The target was a thioredoxin, a member of a family of small proteins best known for thiol–disulfide exchange. The site was a largely nonpolar patch of proline, methionine and isoleucine side chains, spread over a helix and neighbouring loops, with charged residues at its edge.

Target sequence: MLRTNLTHILSEQEHAKLLQENENVMVCCGRMGPMCIPVYEVMEELENEYPHVKFADMEFDIPDARVIRDLPECRNFAGLPFVVYYKNGKVVKATSSIQSRDQITSILDQYFGQEVKETATK

The starting design was a helical minibinder of 92 residues: SNRDEVRKIIRSMEKYVSPEEREKFRKYKETVFAAVESGLPINTIRRIMDALFDAMKNPSKIPRALRVFRELGVDDKEILRKLDEFIRAVLQ

Predicted starting complex, target first:
Amino acid sequence: MLRTNLTHILSEQEHAKLLQENENVMVCCGRMGPMCIPVYEVMEELENEYPHVKFADMEFDIPDARVIRDLPECRNFAGLPFVVYYKNGKVVKATSSIQSRDQITSILDQYFGQEVKETATK
Amino acid sequence: SNRDEVRKIIRSMEKYVSPEEREKFRKYKETVFAAVESGLPINTIRRIMDALFDAMKNPSKIPRALRVFRELGVDDKEILRKLDEFIRAVLQ
Repeated sequence: MLRTNLTHILSEQEHAKLLQENENVMVCCGRMGPMCIPVYEVMEELENEYPHVKFADMEFDIPDARVIRDLPECRNFAGLPFVVYYKNGKVVKATSSIQSRDQITSILDQYFGQEVKETATK
Repeated sequence: SNRDEVRKIIRSMEKYVSPEEREKFRKYKETVFAAVESGLPINTIRRIMDALFDAMKNPSKIPRALRVFRELGVDDKEILRKLDEFIRAVLQ
């Protein structure tokens, strides 16, 4: 289990349930390594700004992470993390390796729109 | 800058380095910053950072890290000297 404050997807069944229950989902599939850790931190920060998006992580090396490792959208990825964005249970974007806050928010805004929590505004 | 990006990543990593790993992590950082100072592209530096961190946590990954350096064509003498110091720290 990853040492983050994010929701952890621990099985194929939890992955499916999370996608069924949430319209907009960002999953970061990785390890506790240097290219993954900054992405987890950004996701934790963004939870309050994007209440309409479900953020979760999944440990890359568990067998059930094949639901992400084997995605066609991830076929040519050269490094961790594998980050997948889902709209209504369908992959709309996937990226590999470290992404900046601006790169992540640009994707969230493009595919999931903007919604800012009241506490972030003033 | 590449240097600022690397410093930010290093700060995020520090809370996952145990006291027993402190000397190894110092040598890790010296190797990574030698790569930064030599002017390697940011994507090369990122791959080095992942490979060396894996080796720090699991010495059986040292051969894989060396293959990454060879694949990337890293032949700068200062970088390779720091890499040797890092490997020695990991193996002691």

Its first and third helices lay against the target around P34 and M35, while the loop after helix 1 reached the target's R3 and E41. All structures and binding outcomes described here were predicted computationally rather than measured.

The first mutant, S12N, altered a serine in binder helix 1 that hydrogen-bonded to the target's E41. It was predicted to be strongly deleterious relative to the starting design. No reliable binding pose emerged. Asparagine can also form hydrogen bonds, so its extra bulk was the likelier problem.

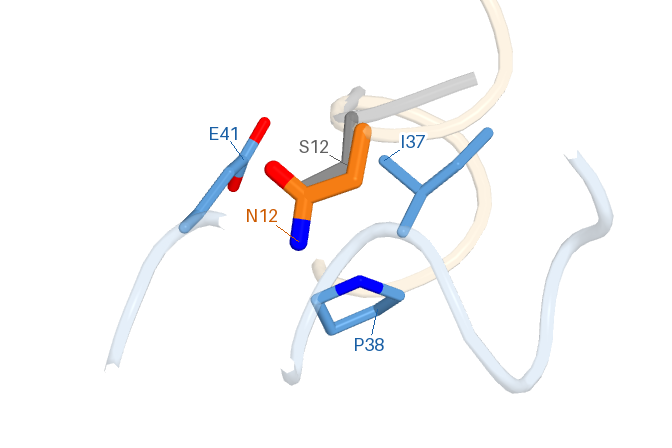
S12N overlaid on the earlier pose near target I37, P38 and E41, with the old side chain in gray, the new one in orange and target residues in blue. In every panel, a dashed line is a polar contact in that particular model; only those that persist from model to model count as bonds in the text.

S12E replaced the same serine, the partner of target E41, with glutamate. The modelled interaction became much weaker, and the binder could not be placed with confidence. A longer side chain probably crowded the site, and its charge may have repelled E41.

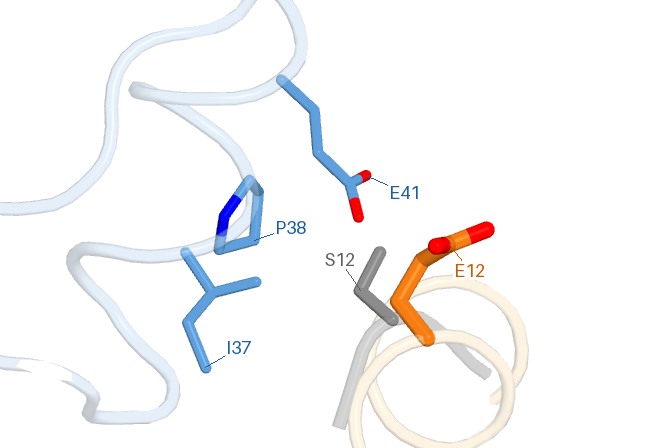
S12E overlaid on the earlier pose, with target I37, P38 and E41.

In binder helix 3, D50A removed an aspartate that rested against the target's M35 and hydrogen-bonded to its backbone. This was predicted to weaken binding greatly. Alanine only grazed target P34 and M35, suggesting that a methyl group was too small to replace those contacts.

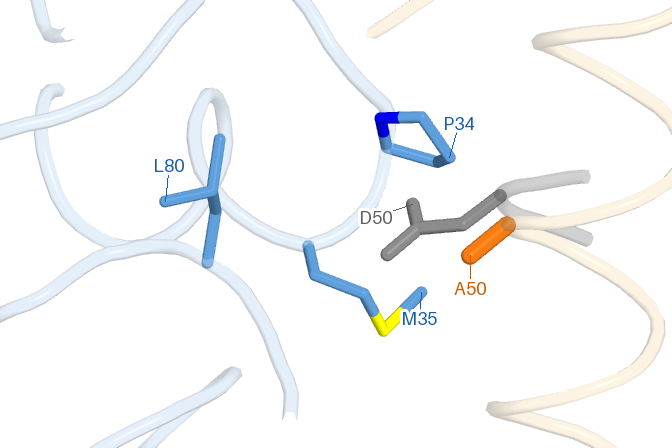
D50A with target P34, M35 and L80.

D50Y exchanged that aspartate, with its hold on target M35, for tyrosine. Predicted binding fell sharply, and the complex had no well-defined arrangement. The ring may have been too bulky for the space beside M35.

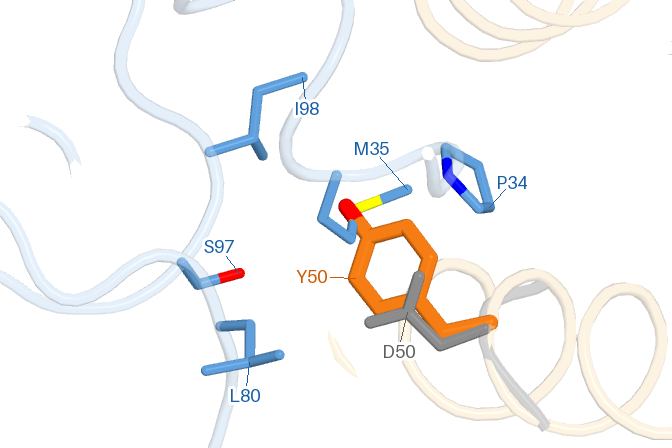
D50Y overlaid on the earlier pose, with target P34, M35, L80, S97 and I98.

One turn earlier in helix 3, R46V replaced an arginine lying across the target's M35 and I98. The mutation was predicted to be highly deleterious. With no dependable pose, the cause could only be inferred: valine offers neither the reach of arginine nor its flat guanidinium group.

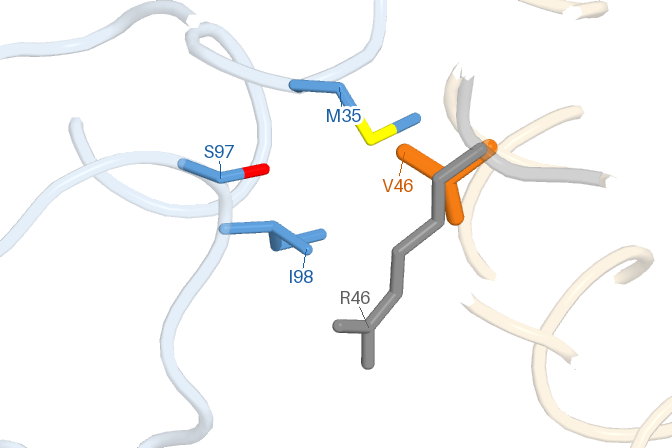
R46V overlaid on the earlier pose, with target M35, S97 and I98.

Y28F removed the hydroxyl from a tyrosine in binder helix 2 that made only glancing contact with the target's P34. The modelled interaction got weaker. Phenylalanine had no persistent contact with the target, but so marginal a change did not readily explain the result.

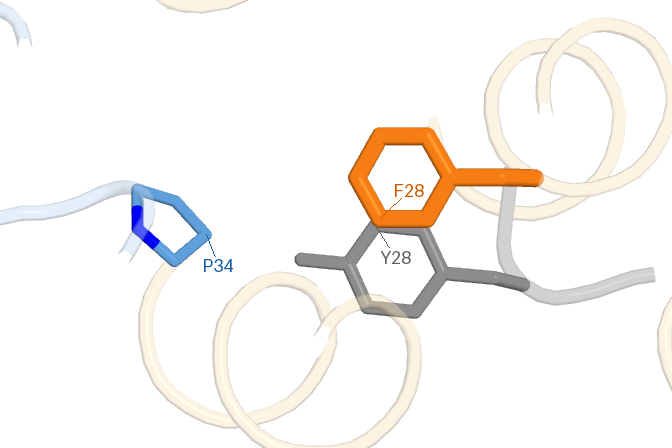
Y28F with target P34.

R46K put lysine in place of the helix 3 arginine that covered target M35 and I98. A large loss of binding was predicted. Lysine still touched both residues, so the contacts gave no explanation. Together with R46V, this suggested that the guanidinium group contributed something beyond positive charge.

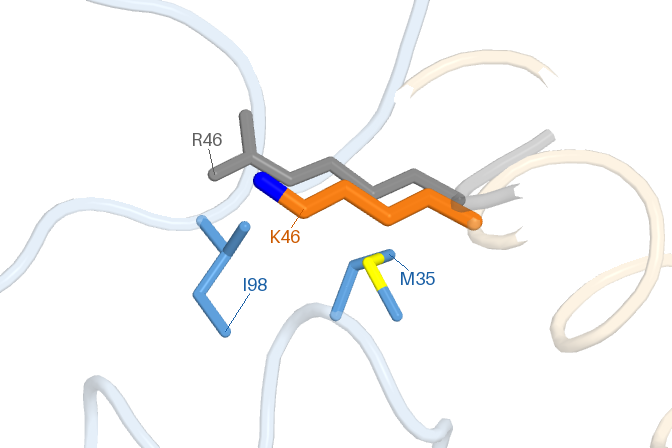
R46K with target M35 and I98.

In the loop after binder helix 1, K15Y replaced a lysine that formed a salt bridge with the target's E41. It was predicted to weaken binding. Tyrosine merely brushed target R3, which probably did not compensate for the lost charge pair.

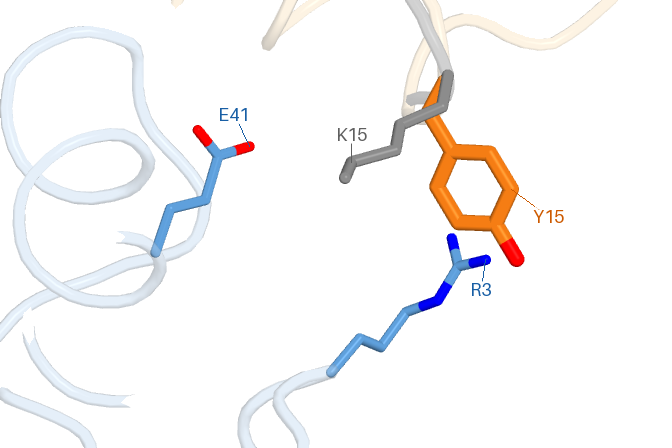
K15Y with target R3 and E41.

F53L changed a phenylalanine in binder helix 3 that sat against the target's P34. The modelled interaction was far weaker, with no convincing bound pose. Aromatic rings pack well against proline, and leucine presumably could not reproduce that flat contact.

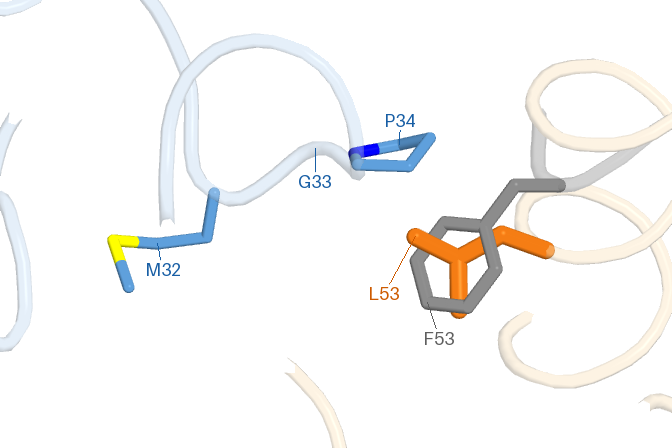
F53L with target M32, G33 and P34.

D50E, again made in the starting design, added one methylene to the aspartate that contacted target M35 and bonded to its backbone. This mutation was predicted to be beneficial, and the mutant became the best design so far. Glutamate stayed against M35 without the hydrogen bond, while binder S12 gained contact with target P38. Given the alanine and tyrosine results, a longer but slender side chain may have let the binder settle more favorably.

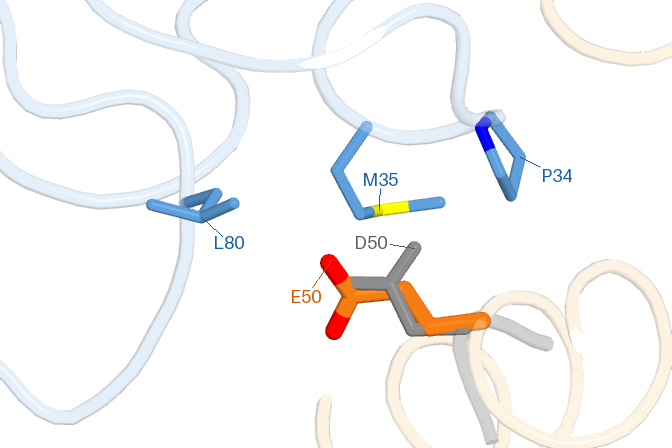
D50E with target P34, M35 and L80.

With D50E carried forward, F53I replaced the helix 3 ring, which now touched both G33 and P34 of the target. It was predicted to be severely deleterious. Isoleucine kept only the P34 contact; binder M49 also reached that proline, but binder S12 lost target P38. As with leucine, an aliphatic side chain seemed a poor substitute for an aromatic face.

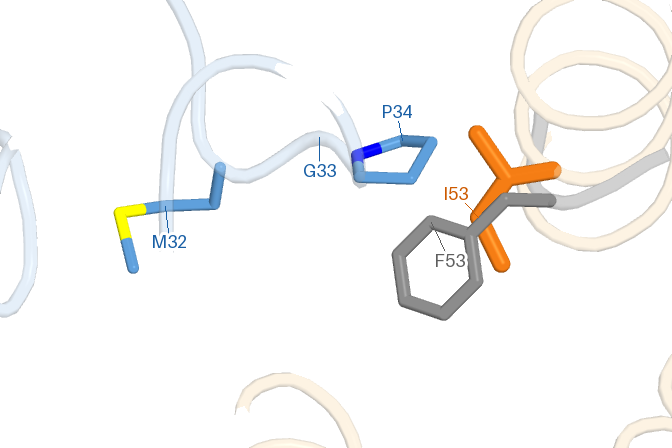
F53I with target M32, G33 and P34.

M13Y introduced tyrosine into binder helix 1, where methionine had leaned on the target's P34. The modelled interaction weakened markedly. Tyrosine contacted target I37 instead, perhaps because its rigid ring could not fit where methionine had met the proline.

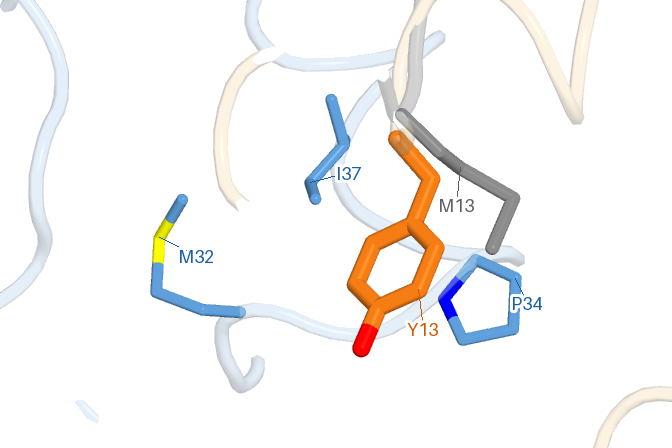
M13Y with target M32, P34 and I37.

S12G removed the helix 1 side chain that now both touched target P38 and hydrogen-bonded to target E41. The change was predicted to be neutral and was not retained. Glycine scarcely reached target I37 and E41; binder I9 lost target P38, while binder F53 gained target M32. Set against the asparagine and glutamate mutants, this implied that small size mattered more here than the hydrogen bond.

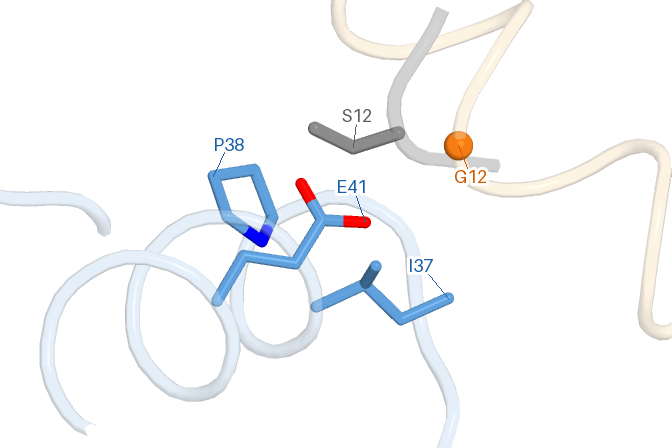
S12G with target I37, P38 and E41.

M13L substituted leucine for the helix 1 methionine beside target P34. Binding was predicted to strengthen, and M13L joined D50E in the best design so far. Leucine contacted both P34 and I37 of the target, although binder F53 lost its contact with target G33. The compact, branched side chain apparently bridged two nonpolar residues where methionine and tyrosine had each engaged one.

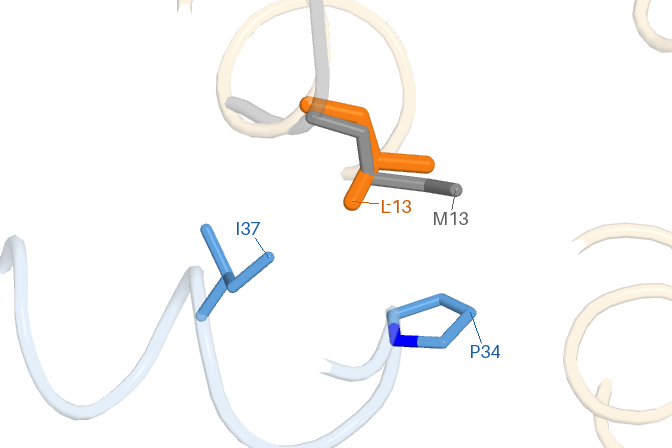
M13L with target P34 and I37.

R64E reversed the charge of a residue in binder helix 4 that had no lasting contact with the target. The modelled interaction was essentially unchanged, and arginine was kept. Glutamate likewise made no regular contact, consistent with a position outside the interface.

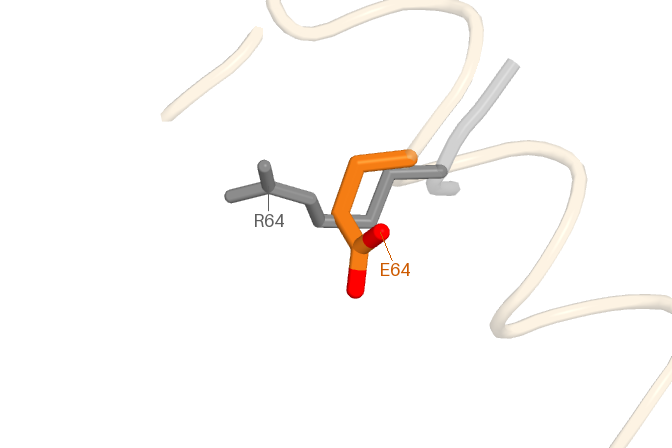
R64E, with no target residue near enough to be drawn.

K8W placed tryptophan in binder helix 1, at a lysine that also lacked any lasting target contact. The modelled interaction got stronger, and the mutation was added to the best design so far. Tryptophan lay against the target's P38, I98 and S100. Its broad indole ring probably extended the buried surface next to binder I9.

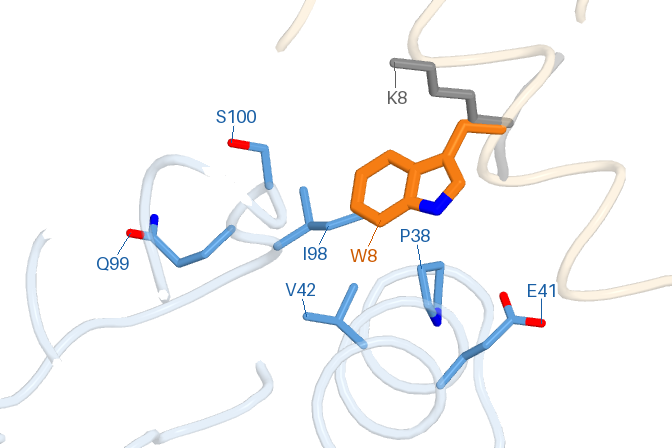
K8W with target P38, E41, V42, I98, Q99 and S100.

In this background, Y28F again removed the hydroxyl of the helix 2 tyrosine that skimmed target P34. It was predicted to be neutral, and tyrosine was retained. Phenylalanine once more made no sustained target contact, leaving unexplained why the same mutation had been unfavorable in the starting design.

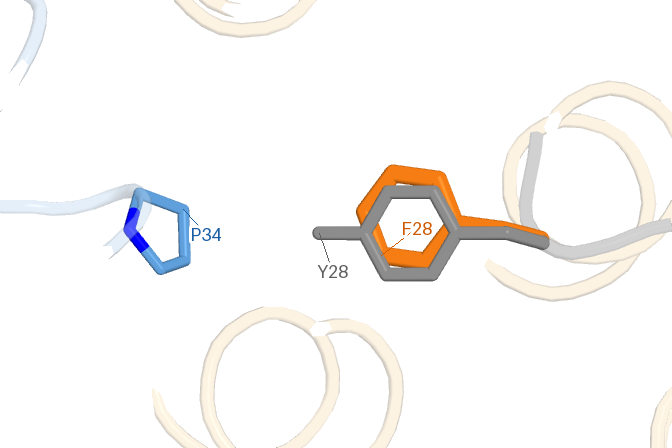
Y28F in the later background, with target P34.

The best design overall combined K8W, M13L and D50E. Its interface was modelled with confidence, and its predicted binding was much stronger than that of the starting design.

Final sequence: SNRDEVRWIIRSLEKYVSPEEREKFRKYKETVFAAVESGLPINTIRRIMEALFDAMKNPSKIPRALRVFRELGVDDKEILRKLDEFIRAVLQ

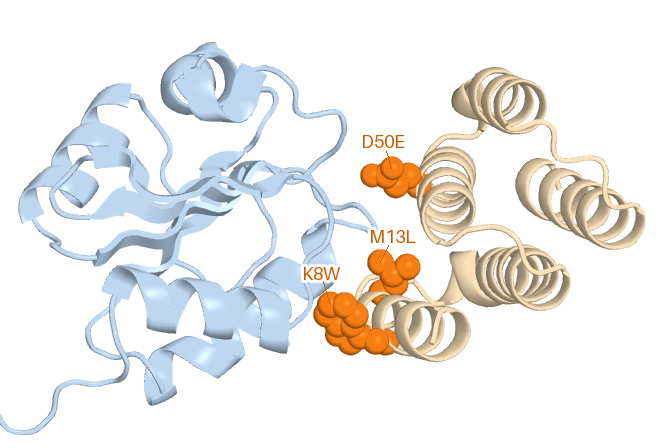
The final complex, with the target in pale blue, the binder in pale orange and the side chains changed by K8W, M13L and D50E as orange spheres.

Taken together, the predictions favored close nonpolar packing over the target's P34, M35, I37, P38 and I98. On binder helix 1, this meant a broad tryptophan at position 8, alongside I9, and leucine at position 13 in preference to methionine or tyrosine. Position 12 was best kept small: serine and glycine both served, whereas asparagine and glutamate did not. In the following loop, binder Y16, which was never varied, contacted target R3, M32 and I37 and hydrogen-bonded to the backbone of R3. Lysine was preferred to tyrosine at binder position 15, although its salt bridge was not among the final contacts.

On binder helix 3, the predictions favored arginine at position 46 and glutamate at position 50, which together with M49 surrounded the target's M35, and an aromatic phenylalanine at position 53 against target P34. The changes to avoid on this helix were alanine or tyrosine at 50, aliphatic replacements at 53, and valine or even the chemically similar lysine at 46.